# An antibody interface with an archaeal winged helix protein

An arginine on a β-strand, flanked by a glutamate and a lysine, distinguishes this site on the winged helix-turn-helix transcriptional regulator of a Candidatus Diapherotrites archaeon. The binder is an antibody Fv, its heavy and light chains each numbered sequentially. Every structure and every effect on binding described here is a computed prediction, not a measurement.

Target sequence: MKADSSVSYHRCFEVLSNPLRLKIISELRKNPKTVLGLVDSLHEEQSKISHALQVLRECRFVDVERKGKGRIYSISENFGKMRARSGILDAIAFYKQNVCRVCSKEHGA

Starting Fv: VH: QVQLQQSGTELKKPGASVKISCKATGYTLKGVYIEWIKQRPGHGLEWIGEILPEDNDTNYNENFKGKATFTANTSSNTVYMQLSSLTSEDSAVYYCARRPIGKTIDYWGQGTLVTVSA VL: DIVMTQSQKFMSTSVGDRVSVTCKASQNVERKVAWYQEKPGQSPKTLIYSATLRASGVPDRFTGSASGTDFTLTITNVQSEDLAEYFCQQRYSDTKTFGGGTKLEIK

Modelled complex:
Amino acid sequence: MKADSSVSYHRCFEVLSNPLRLKIISELRKNPKTVLGLVDSLHEEQSKISHALQVLRECRFVDVERKGKGRIYSISENFGKMRARSGILDAIAFYKQNVCRVCSKEHGA
Amino acid sequence: QVQLQQSGTELKKPGASVKISCKATGYTLKGVYIEWIKQRPGHGLEWIGEILPEDNDTNYNENFKGKATFTANTSSNTVYMQLSSLTSEDSAVYYCARRPIGKTIDYWGQGTLVTVSA
Amino acid sequence: DIVMTQSQKFMSTSVGDRVSVTCKASQNVERKVAWYQEKPGQSPKTLIYSATLRASGVPDRFTGSASGTDFTLTITNVQSEDLAEYFCQQRYSDTKTFGGGTKLEIK
């Protein structure tokens, strides 16, 4: 029987195993950007960028805040502070317990 | 070393206005909000609002709309807050604080005391 | 506006003790809560952000926690230099609002 924590690890990896989402994360590590800023940087369709950002936000890899009438995206503070203690599984367990809303909801508190 | 240097103490009469400066040293004001916070003795802290200097994007607490106005001069790395139609309730220490986009407040100014008395 | 309530205005403690400062939000703020320390004669200083994360340079004896709309700043092994007023703040809405503050007195 698989432990519930192993299911949560797969979801974190699944979110990050997408080339476009990794490119978005790489761009946002440089500085915060709007959707149009990401479209300009990555040369991808706006709808693809917006959908990828929604997935990243739901798993709290990115945050969004108001900028004028629009939105600006950044690497979430919890993801940016994530630290590997002894291995990648420990880092993901920390992230699941302390940051990921989707993972926390499925496995309780 | 990042610092926020505010202008000095202001003594004003009711009905006047005051303009407080907040100058960043050690960094440019790109990609950061400057937030303004009011502190009256015994009242604690009250958020006035914020400005993103690079495009003059402002967001005011509703209670301070018409009272406070933010402007920025990015070439001098300085943000200003003007308080209009001063009353005794405007007597307070006013802080500016730096917040990079997507982050938390990382630096606070030293505060500016404004005293309004007849 | 979202109201942040710090029900205890004053607290007294001794060096070495454990003390908890509480703060309640009037609605869900998605753990977007910061804690600030204001020592006598000094500007406020950020202690905790995102409800549980310590700001740079803040000792491990300061911890933040959250349960629903209830937020707590816990100070273990209280030191004399912890004499300060402590404020919570929600940063969820466009208008950021502070709690009323809690003054911690060290005996």

Initially, heavy Asp57 forms a salt bridge with that arginine, target Arg66. Heavy Glu54 and Asp55 pair with target Lys67, and heavy Arg99 with target Glu65. Each mutant is built on and compared with the reference, the best design so far, and its substitutions are kept only if it replaces that reference.

## The basic strand residues

The first mutant, heavy L52V with heavy D55W, is expected to hurt greatly. In the reference, both positions hold target Lys67, Leu52 by packing and Asp55 by charge. The mutant cannot be placed reliably, but a shorter aliphatic side chain and a bulky, neutral indole plausibly suit the lysine less well.

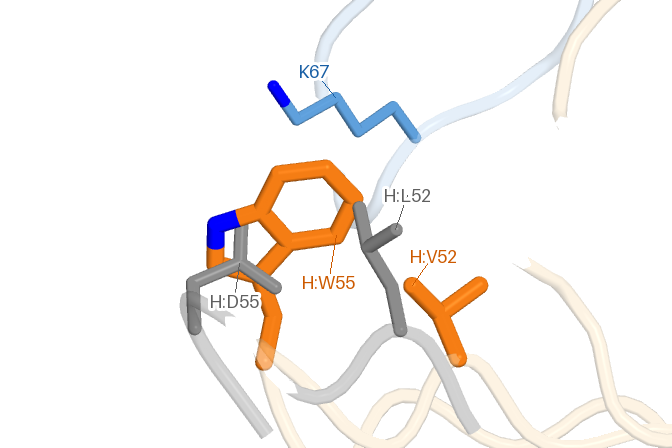
Heavy L52V and D55W beside target Lys67, with old side chains gray, new ones orange and target residues blue. Throughout, dashed lines are the polar contacts of just the one model drawn; some don't hold up in repeat predictions, and the text doesn't count them.

Light D94Y is inferior by the score. The aspartate only grazes target Arg66, and the model leaves the mutant's docking uncertain. A negative charge near the arginine may be useful even without a salt bridge.

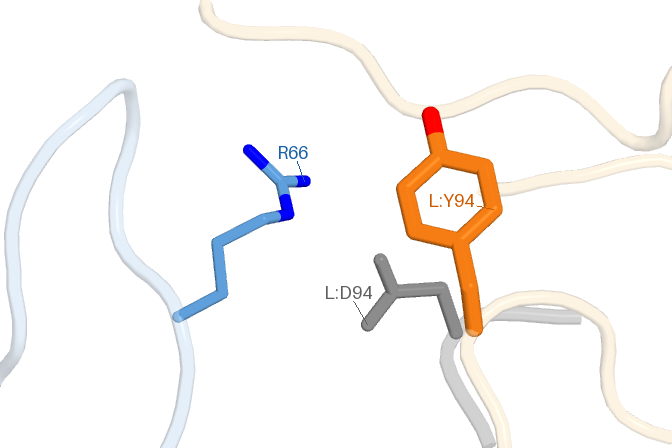
Light D94Y, laid onto the reference pose, with target Arg66.

Combining heavy D57H with light L53F is expected to hurt. Besides pairing with target Arg66, heavy Asp57 hydrogen-bonds to the target's Gly68 backbone, while light Leu53 lies against target Glu77 and Asn78. Losing the carboxylate is a likely cost, although with no dependable structure either substitution could be responsible.

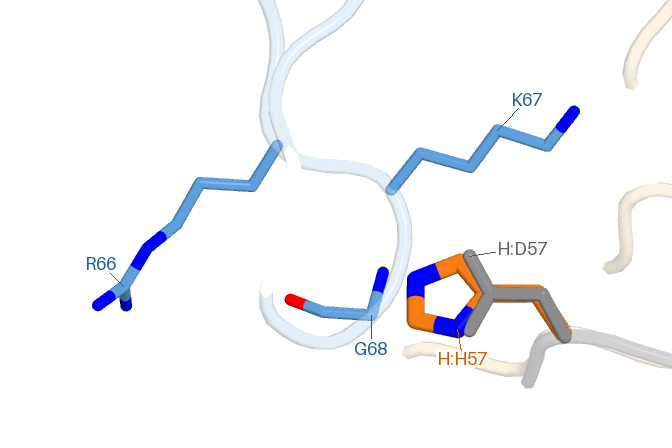
Heavy D57H with target Arg66, Lys67 and Gly68.

## The light-chain loops and the surroundings of target Glu77

Light E30Q with light R31L is superior by the score and becomes the reference. Position 30 trades a salt bridge with target Arg101 for a faint contact with target Arg60. Light Arg31 has no steady partner, whereas the leucine brushes target Asn78 and Asn98. Such slender contacts do not readily explain the gain.

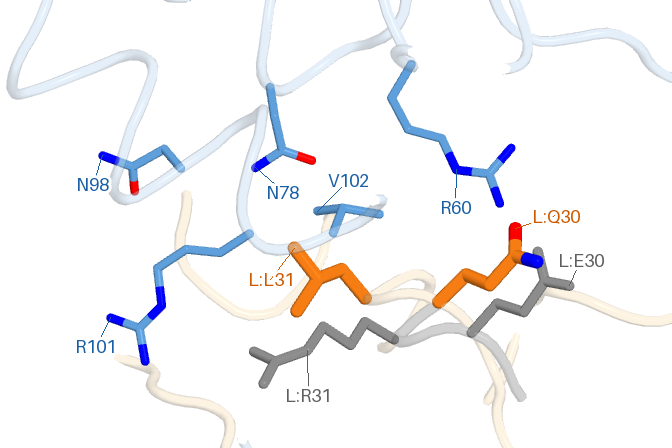
Light E30Q and R31L with target Arg60, Asn78, Asn98 and Arg101.

Light S50L is expected to hurt severely. The serine hydrogen-bonds to target Glu77, which a leucine side chain cannot do. No trustworthy complex emerges, so a preference for a small polar residue remains an inference.

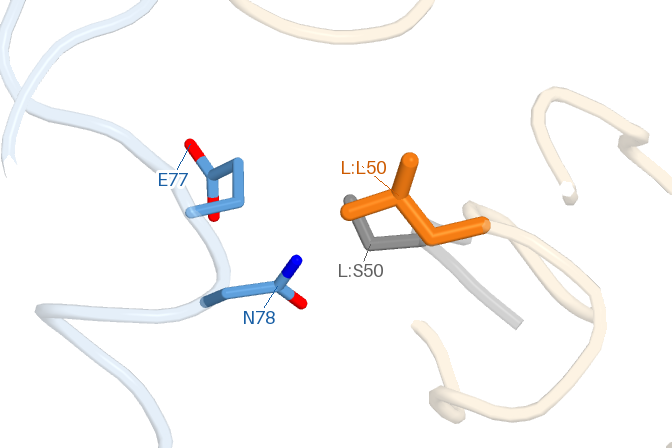
Light S50L with target Glu77 and Asn78.

The mutant carrying heavy N59E and K103H scores as inferior. Heavy His103 hydrogen-bonds to target Glu77, which the lysine scarcely reaches, and the heavy Thr104 backbone also bonds to it. However, heavy position 59 largely stops packing against target Arg66, and heavy Asp57 loses its salt bridge there. The new bonds apparently fail to offset the looser hold on the arginine.

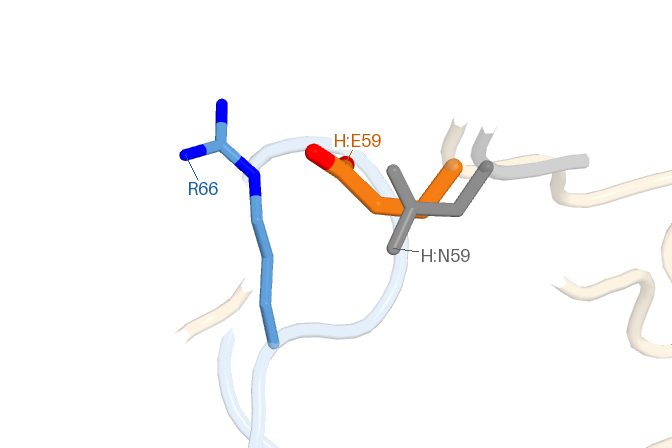
Heavy N59E with target Arg66.

On its own, heavy T104H is expected to help, and it joins the reference. Threonine makes marginal contact with target Glu77, while histidine both hydrogen-bonds to it and packs against it. The imidazole probably suits the glutamate because it offers a donor with longer reach and a flat face for the side chain to rest on.

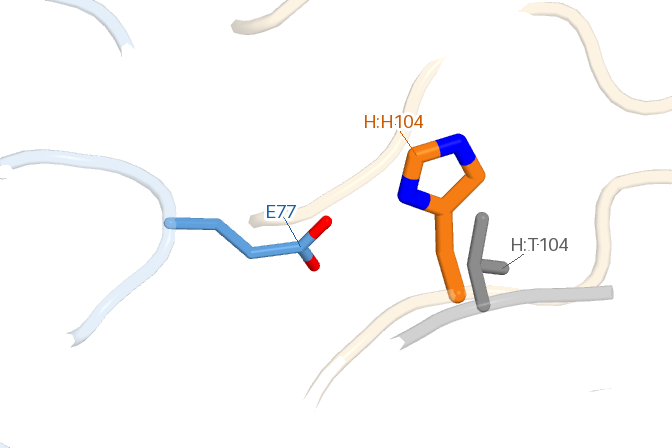
Heavy T104H with target Glu77.

## Heavy CDR3 and its light-chain neighbours

Heavy G102Q with light Y49I and L53G is far inferior by the score. In the reference, the heavy Gly102 backbone hydrogen-bonds to target Glu65, light Tyr49 rests against target Glu77, and light Leu53 covers target Glu77, Asn78 and Lys81. The mutant's placement is unresolved. It may suffer from added bulk beside the strand, reduced light-chain packing, or both.

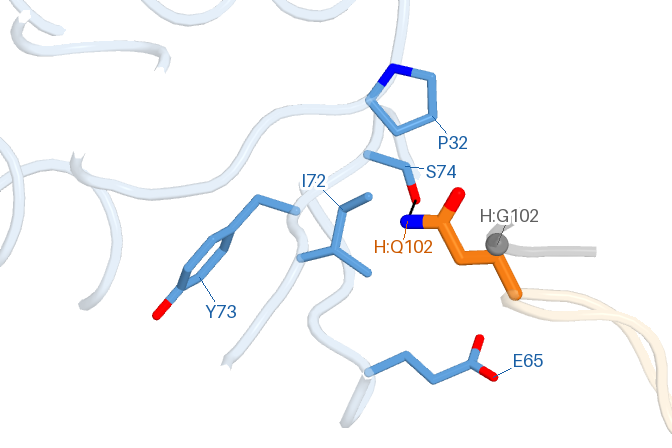
Heavy G102Q with target Pro32, Glu65, Ile72 and Ser74.

Together, heavy H104P and light Q30E are expected to hurt. Proline, which has no hydrogen-bond donor, keeps only a trace of the histidine's contact with target Glu77. The restored light Glu30, paired with target Arg101 in the starting design, now sits near the like charge of target Asp63. Either effect could outweigh a new hydrogen bond from light Thr52 to target Asn78.

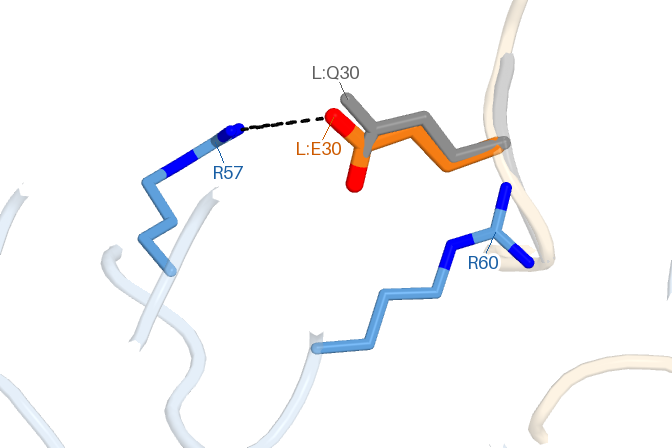
Light Q30E with target Arg57 and Arg60, the old binder laid onto the new pose.

Heavy G102H paired with light K32Y scores as greatly inferior. The reference has a backbone bond from the glycine to target Glu65 and a salt bridge from the lysine to target Asp63. The model settles on no convincing arrangement, but histidine may crowd the strand, and tyrosine cannot supply the positive charge.

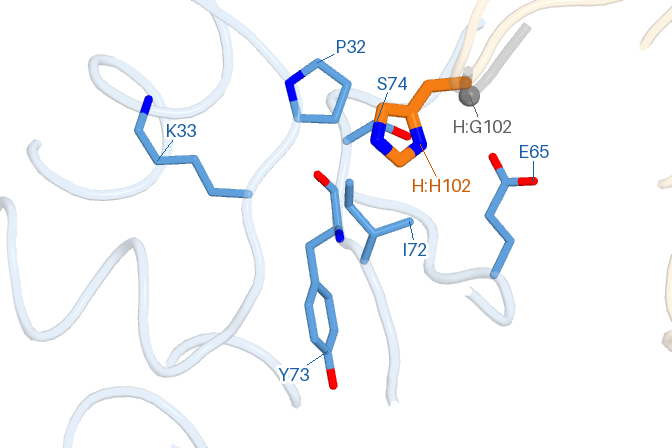
Heavy G102H, laid onto the reference pose, with target Pro32, Glu65, Ile72 and Ser74.

Introducing heavy I101F and light L53E is expected to hurt badly. Heavy Ile101 sits on target Pro32 and Ile72, a nonpolar patch in a charged site, and light Leu53 lies across target Glu77, Asn78 and Lys81. A poorly fitting ring or repulsion between glutamates could be at fault, though the mutant's geometry is too uncertain to tell.

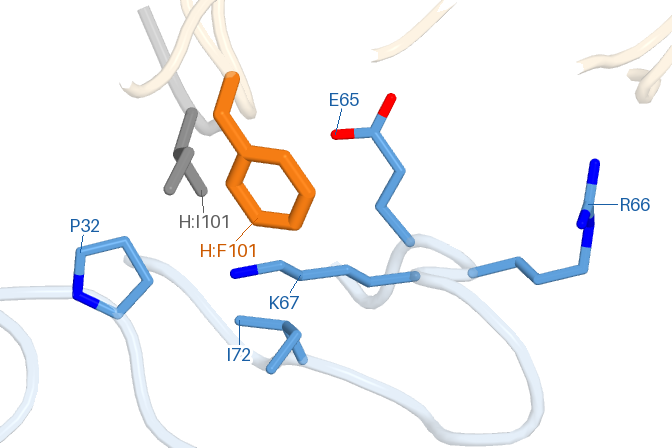
Heavy I101F with target Pro32, Glu65, Lys67 and Ile72.

With heavy H104Q and light L31K, the design is far inferior by the score. The substitutions remove the ring that engages target Glu77 and put a positive charge where leucine now packs against target Arg60. Lost packing and charge repulsion are reasonable guesses, with no reliable complex to confirm them.

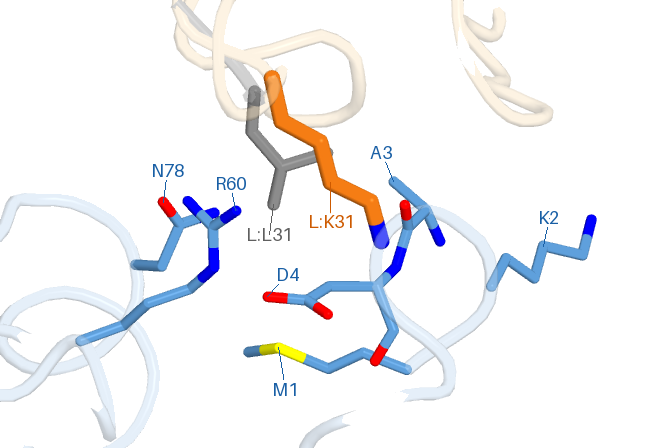
Light L31K, laid onto the reference pose, with target Met1, Arg60 and Asn78.

## The contact loops and their supporting residues

The triple substitution of heavy I34M, N56D and P100E is expected to help, and all three enter the reference. None of these positions contacts the target steadily before or after, but the heavy His104 backbone gains a hydrogen bond to target Glu77. The benefit may come indirectly, through loop shape or charge, and cannot be assigned to one substitution.

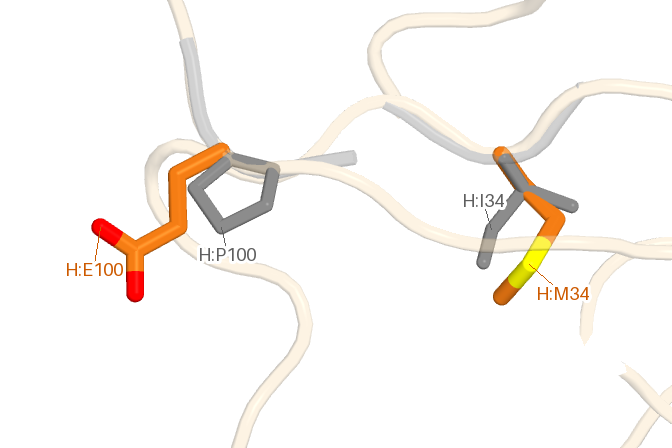
Heavy I34M and P100E, the old binder laid onto the new pose, with no target residue near enough to draw.

The reversion heavy H104T, combined with light L31G, is inferior by the score. Threonine keeps backbone and side-chain hydrogen bonds to target Glu77 but lacks the histidine's packing, and glycine gives up the leucine's glancing contacts with target Arg60, Asn78, Asn98 and Val99. A backbone bond also appears between light Gln30 and target Arg60, while one between heavy Thr58 and target Arg66 disappears. The result is consistent with the ring's packing mattering, without isolating it.

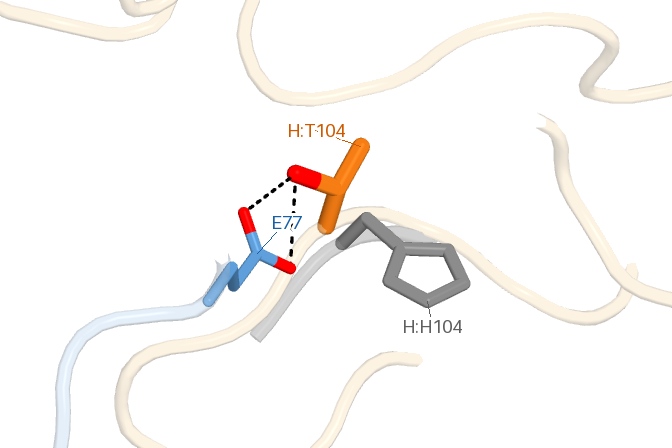
Heavy H104T with target Glu77.

Heavy D55E with light S50R is expected to hurt greatly. Heavy Glu55 preserves the salt bridge to target Lys67 and adds packing. In place of the serine's backbone bond to target Asn78, light Arg50 bonds to and packs against that residue and pairs with target Asp63. Yet the Fv shifts, and light Leu53 comes away from target Glu77 and Asn78. The longer side chains seem to win local contacts at the expense of the overall fit.

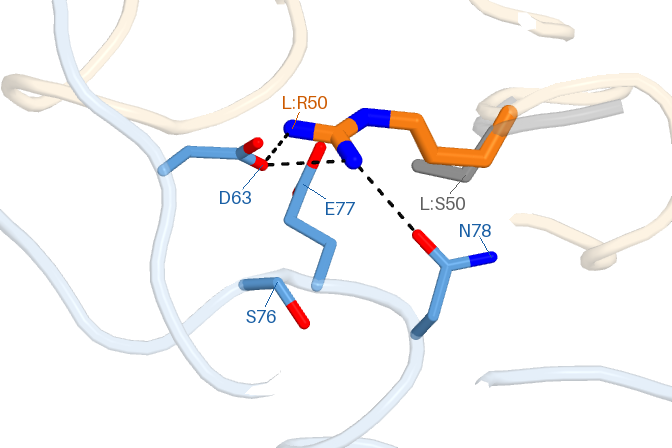
Light S50R with target Asp63, Glu77 and Asn78.

Heavy G102D alone is far inferior by the score. The backbone bond to target Glu65 survives, and the aspartate adds a hydrogen bond and packing with target Ser74. Meanwhile, heavy Ile101 leaves target Pro32 and Ile72, and light Lys32 loses its salt bridge to target Asp63. A side chain here probably displaces neighbouring contacts, which would also fit the glutamine and histidine mutants.

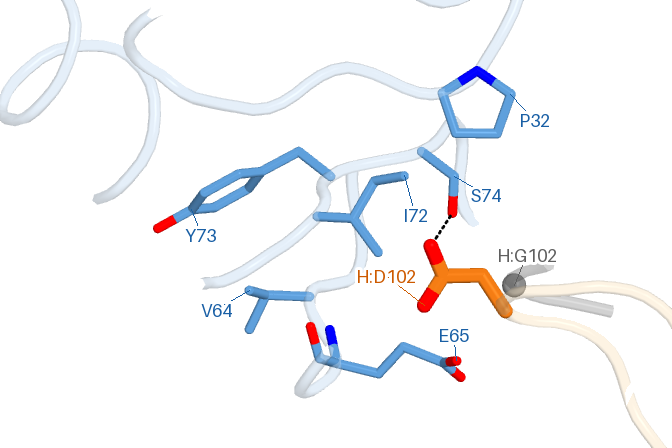
Heavy G102D with target Pro32, Glu65, Ile72 and Ser74.

Heavy L29F with light Y92L scores as superior and becomes the reference. Neither position has a lasting target contact in either design, and the backbone bond from heavy Thr58 to target Arg66 is lost. The contacts leave this improvement unexplained.

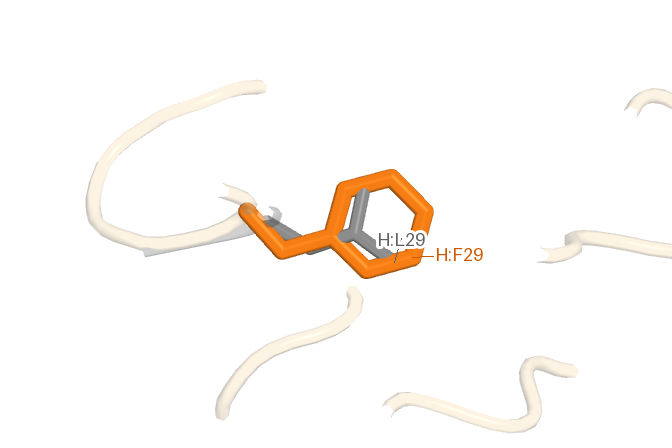
Heavy L29F, with no target residue near enough to draw.

## The interface as a whole

This last reference is the best design overall, far superior to the start by the score, although its interface is predicted with only moderate confidence. It carries heavy L29F, I34M, N56D, P100E and T104H, and light E30Q, R31L and Y92L.

Final Fv: VH: QVQLQQSGTELKKPGASVKISCKATGYTFKGVYMEWIKQRPGHGLEWIGEILPEDDDTNYNENFKGKATFTANTSSNTVYMQLSSLTSEDSAVYYCARREIGKHIDYWGQGTLVTVSA VL: DIVMTQSQKFMSTSVGDRVSVTCKASQNVQLKVAWYQEKPGQSPKTLIYSATLRASGVPDRFTGSASGTDFTLTITNVQSEDLAEYFCQQRLSDTKTFGGGTKLEIK

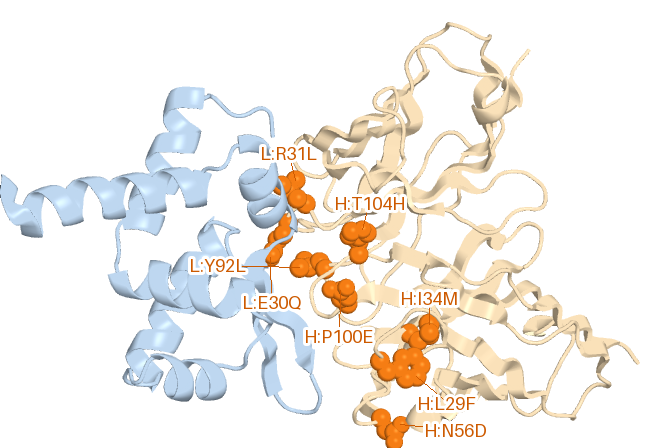
The final complex, with the target pale blue, the binder pale orange and side chains that differ from the start as orange spheres.

The predictions favor complementary charges along the target's strand: heavy Asp55 for Lys67, heavy Asp57 and light Asp94 around Arg66, heavy Arg99 for Glu65, and light Lys32 for Asp63. Beside these, they favor aliphatic packing by heavy Leu52 on target Lys67 and heavy Ile101 on target Pro32 and Ile72, with neutral residues at light 30 and 31 near target Arg60. Target Glu77 is best served by hydrogen bonds from heavy His104 and light Ser50, together with packing from that histidine and light Tyr49 and Leu53.

Single substitutions give the clearest support to glycine at heavy 102, histidine at heavy 104, serine at light 50 and aspartate at light 94; the other preferences rest on combined mutants or modelled contacts. The predictions argue against a side chain at heavy 102, bulk at light 50, and removal of the acids facing target Arg66 and Lys67. They also warn against new contacts gained by pulling established ones apart.